Student: The target is an HTH crp-type domain-containing protein from Candidatus Woesebacteria.

Target sequence: MVEPNTSQKIEDFFSKYKKLDYKKGDTLIHGEDEPQGIYYLVKGNVRMFSLTADGKEFTLNIFKPNSYFPMIWAIADIPNAYYYEAMSDIEVVRAPKNDVLTKLIKNDQKVLFELTKRIMVGMGGLLTRIQYLLTADAHQRVASVIVMLTKRFGEKKKDKMIIEIPFTHQEIANLAGLTRETTSLELKKMTDKKLVYRKGKMWVINDLNKLVEESLIILDEKPLPYTF

Starting minibinder: MKVEDFDIGKYGLEGNEDFIDQLNEALEKVDSGDFEELFEGYRDIVAIFIEFMAENPPTLDQVKKLLRLFYEVLAYVLEKAIEIKKKKKQ

Backbone model:
Amino acid sequence: MVEPNTSQKIEDFFSKYKKLDYKKGDTLIHGEDEPQGIYYLVKGNVRMFSLTADGKEFTLNIFKPNSYFPMIWAIADIPNAYYYEAMSDIEVVRAPKNDVLTKLIKNDQKVLFELTKRIMVGMGGLLTRIQYLLTADAHQRVASVIVMLTKRFGEKKKDKMIIEIPFTHQEIANLAGLTRETTSLELKKMTDKKLVYRKGKMWVINDLNKLVEESLIILDEKPLPYTF
Amino acid sequence: MKVEDFDIGKYGLEGNEDFIDQLNEALEKVDSGDFEELFEGYRDIVAIFIEFMAENPPTLDQVKKLLRLFYEVLAYVLEKAIEIKKKKKQ
């Protein structure tokens, strides 16, 4: 359980550092580079991805406001292997690694526990996503991605769910581990079944329960936070 | 696989028998050869680590060791999941 005092301590710590702005598409951390520090996401979204051997992108996580990254590099001294890219115009605050270790978490076991818990839950959620990548066909993968995006970024409006972040077919493909063309085909099938449709740049979910039936996601399972 | 196979002395976990027993039970599910059991075991592992830290608030040095062990255990889970996938293709 996140305590209000712990969240406030973290926010107070980062409030001492300069705000930085990035535009959609900007890279915050290049793969295999040592990060310049720990980023606190104030506004917008950041995606974490790797490159396959043939240069294709595979999106591992999408961070939303009040996220911190890369925390496993900072706490566990595991070298960074991933790209972090702005998915929208964003506002972040960046603190040096040593400041985070010595000024935020040293001698504060509650903050240390909260940050470590978020890392473990995040890594746990990644393996859940790998489950459907290993076991699902293309249709199930795309349905699973859409269900997960709805759970993480969806907002109920009347009797429908709207994913409040625009996702292109390519961005969905990067999450599903598929080509854009295959993803577009599966999205068309779902649209023809009236399970989803596009309104402007947003995806609208007409019947979440029926979409779940076509996915590998179980709605009533007690959630671990998903990493994408 | 057993937690002892990860050289638990390296991670400072000697004497934490309940934690070790819980992890070994979860690893049996991971080793089962079945995806559903494997992912159940994996979710158990995440919960076991979080509960252990809640009951035994660790220092920063202890957290580094716990995270490294956690990372190795999750890598093992992934390896086993890939093995199950390969067997189903045969």

All structures and binding effects here are computed predictions, not measurements.

In the binder, Val63 touches the target's Leu112 and Thr116, and Leu74 its Met123 and Leu127. Does the Val63Leu, Leu74Val variant outperform the starting design, our reference, at binding?

Tutor: No, it is predicted to underperform by far. Leu63 adds the target's Ile75, but Val74 only grazes Leu127, and the binder's Pro57 and Leu60 lose contacts. Shortening residue 74 may leave hydrophobic surface uncovered, though either edit could be responsible.

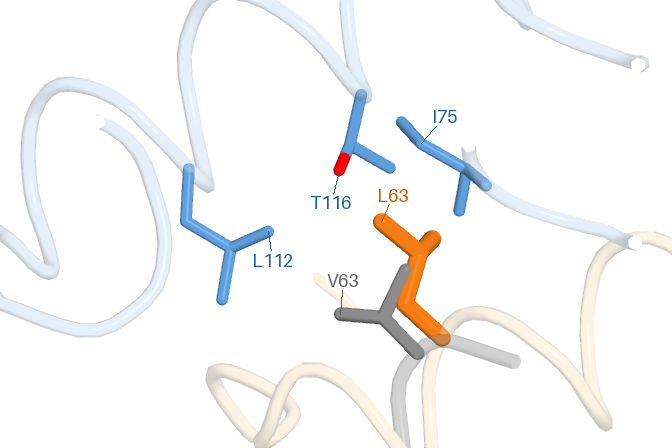
Val63Leu beside target Ile75, Leu112 and Thr116, with the old side chain gray, the new one orange and target residues blue. Only one of the repeated predictions is pictured each time, with dashes for its possible hydrogen bonds; the text goes by what most predictions agree on, which may be fewer bonds.

Student: Phe39 rests on the target's Gln131, Phe70 on its Met120 and Met123, and Leu78 on its Ile130. Would Phe39Tyr, Phe70Met and Leu78Glu together be a gain or a loss for binding?

Tutor: A large predicted loss. Tyr39 hydrogen-bonds to Gln131, Met70 keeps both methionines, and Glu78 trades Ile130 for a salt bridge with target Arg129. That charge pair may not repay the lost hydrophobic packing, but no edit is isolated.

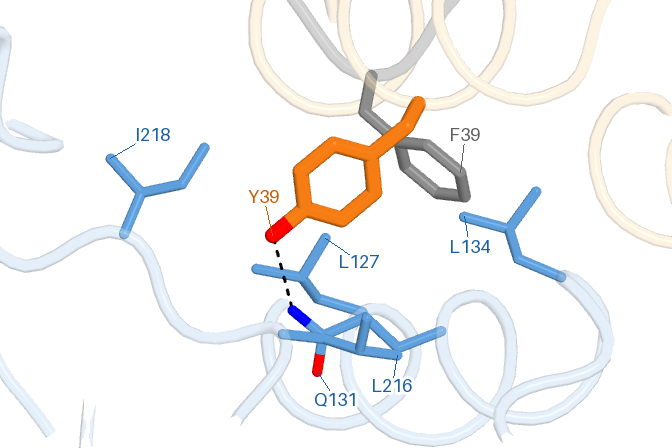
Phe39Tyr with target Leu127, Gln131 and Leu134.

Student: Ile50 lies against the target's Lys117, while Thr59, in a binder loop, skims target Gln109 and Leu112. Is binding enhanced by Ile50Tyr with Thr59Phe?

Tutor: No, predicted binding is diminished. Tyr50 keeps Lys117 and reaches target Pro225 and Tyr226, while Phe59 settles on Gln109. These added contacts don't explain the decline.

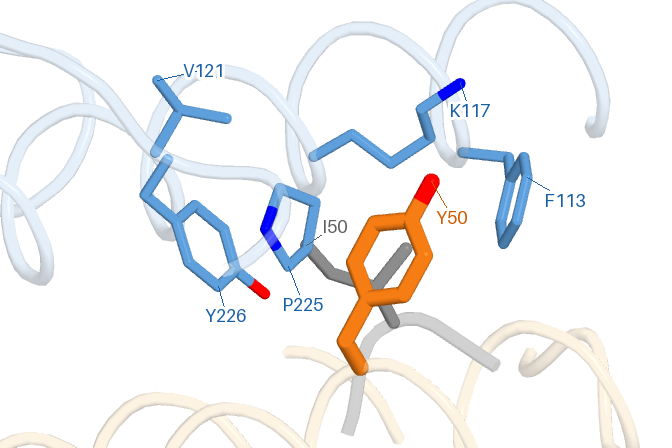
Ile50Tyr with target Lys117, Pro225 and Tyr226.

Student: Phe70, on the binder's third helix, meets target Met120 and Met123. Does binding get worse or better with Phe70Leu alone?

Tutor: Most likely neither, as modelled. Leu70 holds both methionines, although the binder's Val46 loses target Leu224. An aromatic ring seems unnecessary here. The reference keeps Phe70.

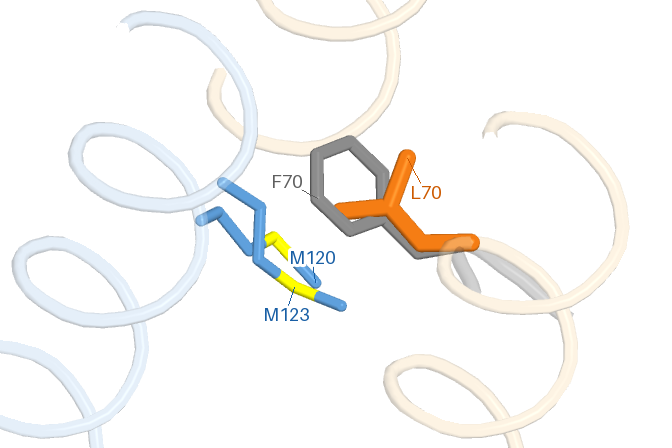
Phe70Leu with target Met120 and Met123.

Student: Ile50 touches the target's Lys117, Pro57's backbone hydrogen-bonds to its Gln109, and Leu74 covers its Met123 and Leu127. Should I expect Ile50Ser, Pro57Gly and Leu74Ala to leave binding intact, or change it?

Tutor: Expect a change, much for the worse. Gly57 preserves the hydrogen bond, but Ser50 only brushes target Phe113, and Ala74 hardly reaches Met123. Trimming two hydrophobic side chains probably costs packing, and glycine may also loosen the loop.

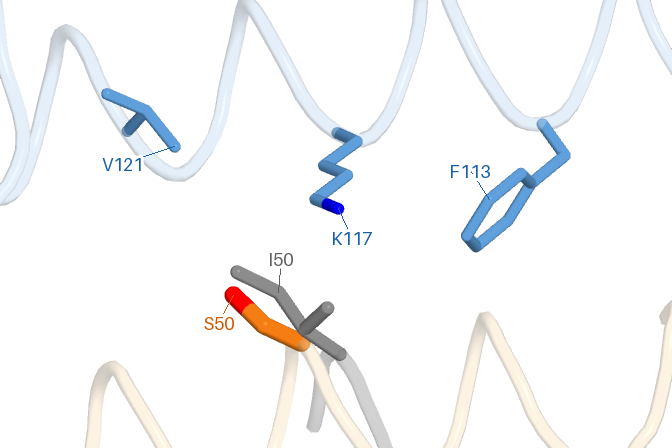
Ile50Ser with target Phe113, Lys117 and Val121.

Student: On the binder's second helix, Phe35 touches target Thr135. Tyr42 lies on target Gly124 and Leu127 and hydrogen-bonds to the backbone of Met123 and Gly124. Does the Phe35Ser, Tyr42Val variant outperform the reference?

Tutor: Yes, it is predicted to, and it becomes the reference. Ser35 makes a backbone hydrogen bond with target Gln131, and Val42 keeps the packing without tyrosine's hydrogen bonds. The binder's Leu38, Phe39 and Val46 gain target Gln131, Tyr132 and Val121, respectively. Smaller side chains may let this helix seat better, though the credit belongs to the pair.

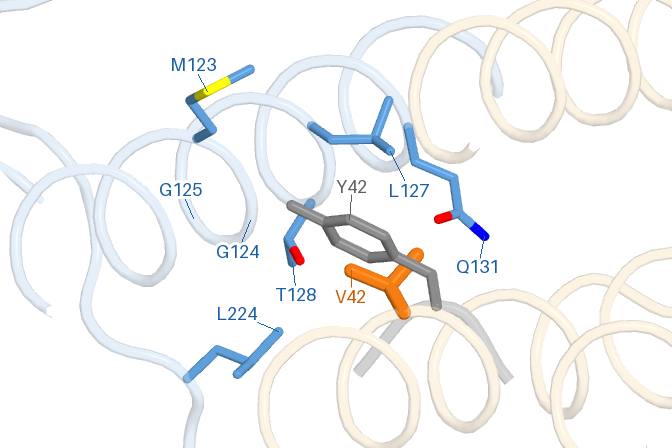
Tyr42Val with target Met123, Gly124 and Leu127.

Student: Phe49 presses on the target's Met120. Would Phe49Val be a gain or a loss?

Tutor: A predicted loss. Val49 still touches Met120, but contacts shift along the helix: the binder's Leu38 loses target Gln131, and Val42 loses target Gly124, while other contacts form. The larger ring probably fills the space against methionine better and steadies the helix.

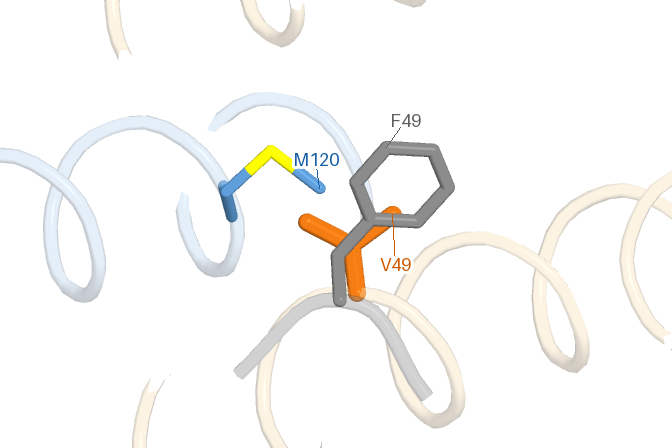
Phe49Val with target Met120.

Student: Lys64 touches the target's Ile75 and forms a salt bridge with its Asp77, while Tyr71 meets its Ile78 and Met123. Is binding enhanced by Lys64Met with Tyr71Phe?

Tutor: No, it is diminished in the prediction. Phe71 retains both partners, whereas Met64 has no salt bridge and scarcely reaches Ile75. The missing charge pair is the likelier cause, though tyrosine's hydroxyl could matter too.

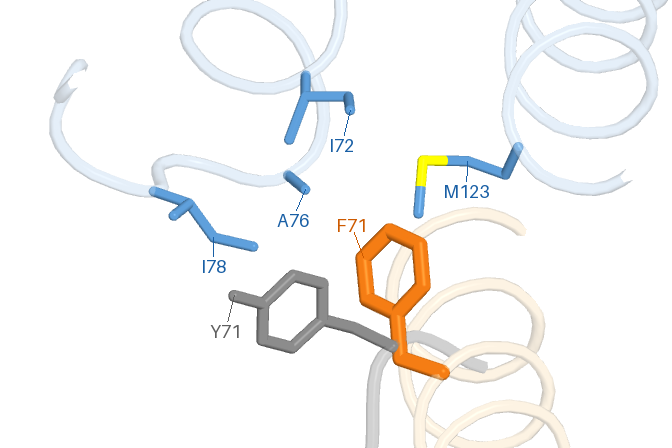
Tyr71Phe with target Ile78 and Met123.

Student: Ser35 has its backbone hydrogen bond with target Gln131, Leu60 touches target Leu112, and Phe70 meets target Met120 and Met123. Does binding get worse or better with Ser35Val, Leu60Tyr and Phe70Leu?

Tutor: Worse, the prediction says. Val35 swaps the hydrogen bond for contact with target Thr135, Tyr60 adds target Leu101 and Lys106, and Leu70 keeps both methionines. Since Phe70Leu alone is neutral in the starting design, suspicion falls on the lost bond or tyrosine's bulk.

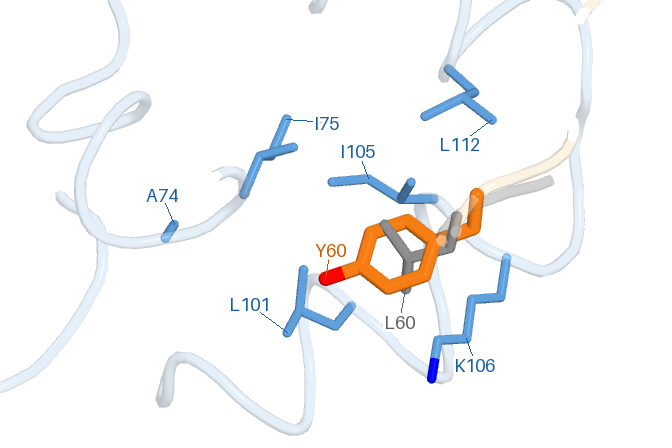
Leu60Tyr with target Leu101, Lys106 and Leu112.

Student: Pro57, in the loop between the binder's second and third helices, makes a backbone hydrogen bond to target Gln109. Should I expect Pro57Asn to leave binding intact, or change it?

Tutor: Expect a change for the better, so Asn57 joins the reference. It only grazes Gln109, but the binder's Leu66 now reaches target Met120. Removing proline's constraint may let the helices adjust. Glycine would remove it too, but the companion edits in that trial could mask any benefit.

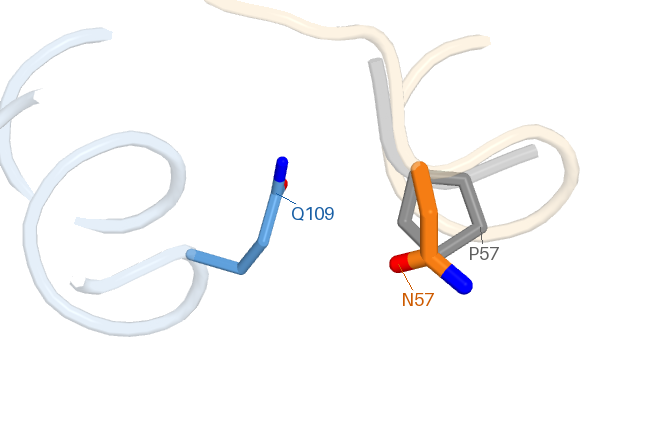
Pro57Asn with target Gln109.

Student: Ala47, on the binder's second helix, has no lasting contact with the target. Does Ala47Leu outperform the reference?

Tutor: No, they are predicted to perform alike. Leu47 finds no stable partner either, so its extra bulk seems to offer nothing. The binder's Leu60 and Leu66 lose contacts without evident cost. Ala47 stays.

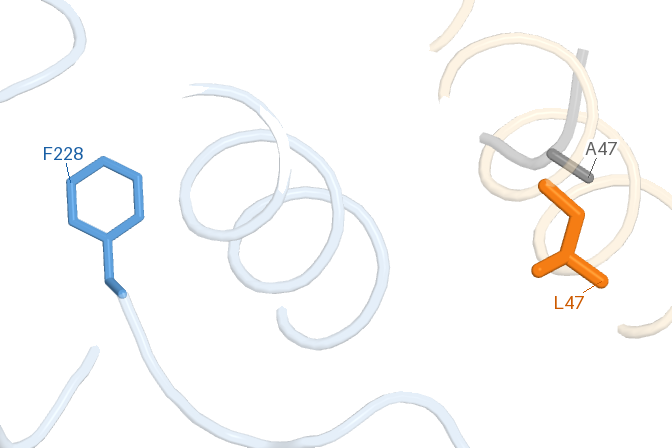
Ala47Leu with target Phe228.

Student: Phe49 sits on the target's Met120, and Met53 on its Phe113, Thr116 and Met120. Would Phe49Tyr with Met53Tyr be a gain or a loss?

Tutor: A large computed loss. Both tyrosines keep those partners, and the binder's Leu66 loses Met120 while contacts appear elsewhere, so contacts explain little. Perhaps this largely hydrophobic patch tolerates hydroxyls poorly, or a rigid ring fits less well than flexible methionine.

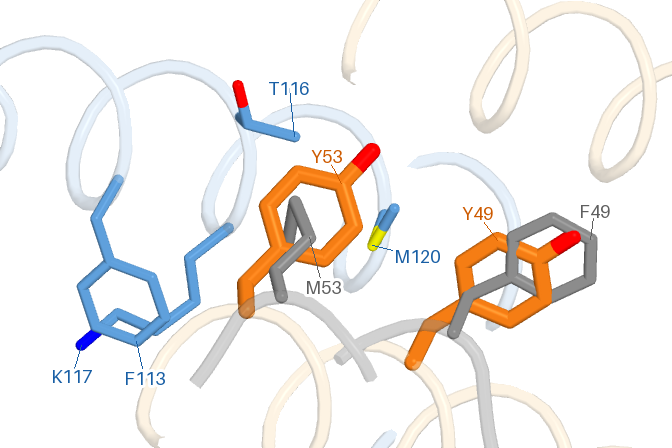
Met53Tyr and Phe49Tyr with target Phe113, Thr116 and Met120.

Student: Leu74 covers the target's Met123 and Leu127. Is binding enhanced by Leu74Tyr?

Tutor: No, predicted binding is essentially unaltered, and Leu74 stays. Tyr74 reaches both partners, as valine and alanine do not, suggesting that sufficient length matters more than exact shape.

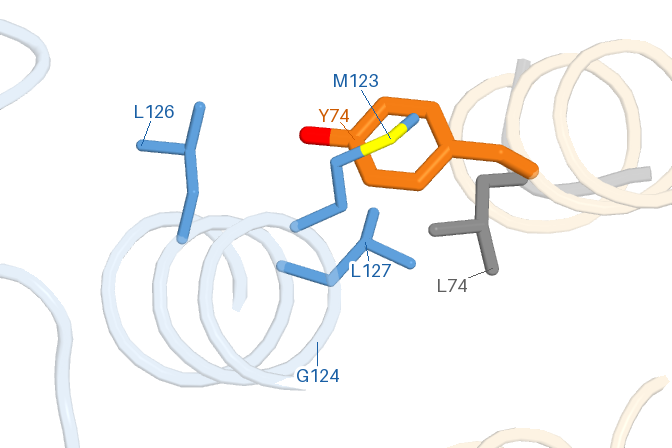
Leu74Tyr with target Met123 and Leu127.

Student: Asp34, in a binder loop, has no regular target partner. Phe39 touches target Thr128, Gln131 and Tyr132. Lys85 rests on target Leu134, hydrogen-bonds to its backbone and lies near target Arg141. Does binding get worse or better with Asp34Glu, Phe39Gln and Lys85Ala?

Tutor: Better, as modelled, and all three enter the reference. Glu34 remains unengaged, Gln39 keeps Gln131 and Tyr132, and Ala85 touches Leu134 without the hydrogen bond. Removing lysine may relieve repulsion from Arg141, and glutamine may suit its polar neighbors, but the contributions can't be separated.

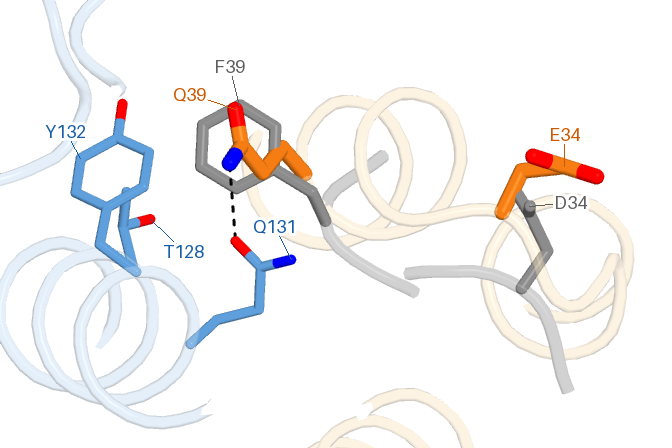
Phe39Gln and Asp34Glu with target Thr128, Gln131 and Tyr132.

Student: Val63 contacts the target's Leu112 and Thr116. Should I expect Val63Thr to leave binding intact, or change it?

Tutor: Expect it to stay intact. Thr63 keeps both contacts, probably because it shares valine's size and branched shape. The reference retains Val63.

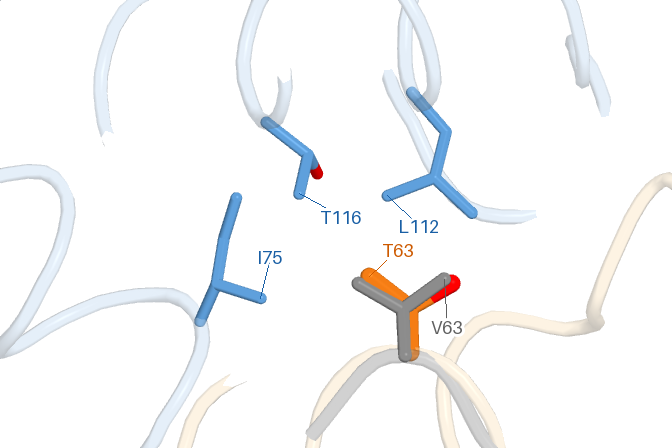
Val63Thr with target Ile75, Leu112 and Thr116.

Student: Which design is best overall?

Tutor: The one carrying Asp34Glu, Phe35Ser, Phe39Gln, Tyr42Val, Pro57Asn and Lys85Ala. It is predicted to bind far better than the start, with a confidently modelled interface.

Its sequence: MKVEDFDIGKYGLEGNEDFIDQLNEALEKVDSGESEELQEGVRDIVAIFIEFMAENNPTLDQVKKLLRLFYEVLAYVLEKAIEIAKKKKQ

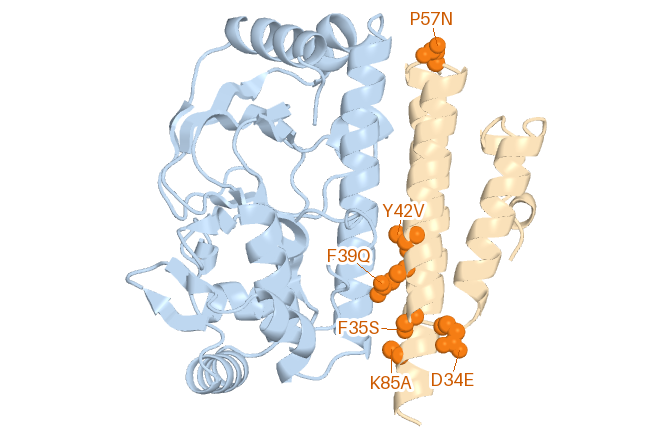
The whole final complex, with the target pale blue, the binder pale orange and side chains that differ from the start as orange spheres.

Student: What does this target want from a binder?

Tutor: The predictions favor two helices laying hydrophobic side chains along the target's Leu112, Phe113, Thr116, Met120, Met123 and Leu127. The binder's Phe49, Ile50, Met53, Leu60, Val63, Leu67, Phe70, Tyr71 and Leu74 carry that interface, although Leu67 is never varied. Position 70 tolerates leucine, 74 tyrosine and 63 threonine. Alongside, the predictions favor keeping a positive charge at 64, facing target Asp77.

They also favor asparagine in the loop at 57, smaller residues at 35 and 42 together, and glutamine at 39 combined with alanine at 85 and glutamate at 34.

They argue against shrinking Phe49 to valine. Less certainly, because the edits come in groups, they discourage short side chains at 50 and 74, a negative charge at 78, and tyrosine at 49, 50, 53 or 60, even where it reaches more of the target.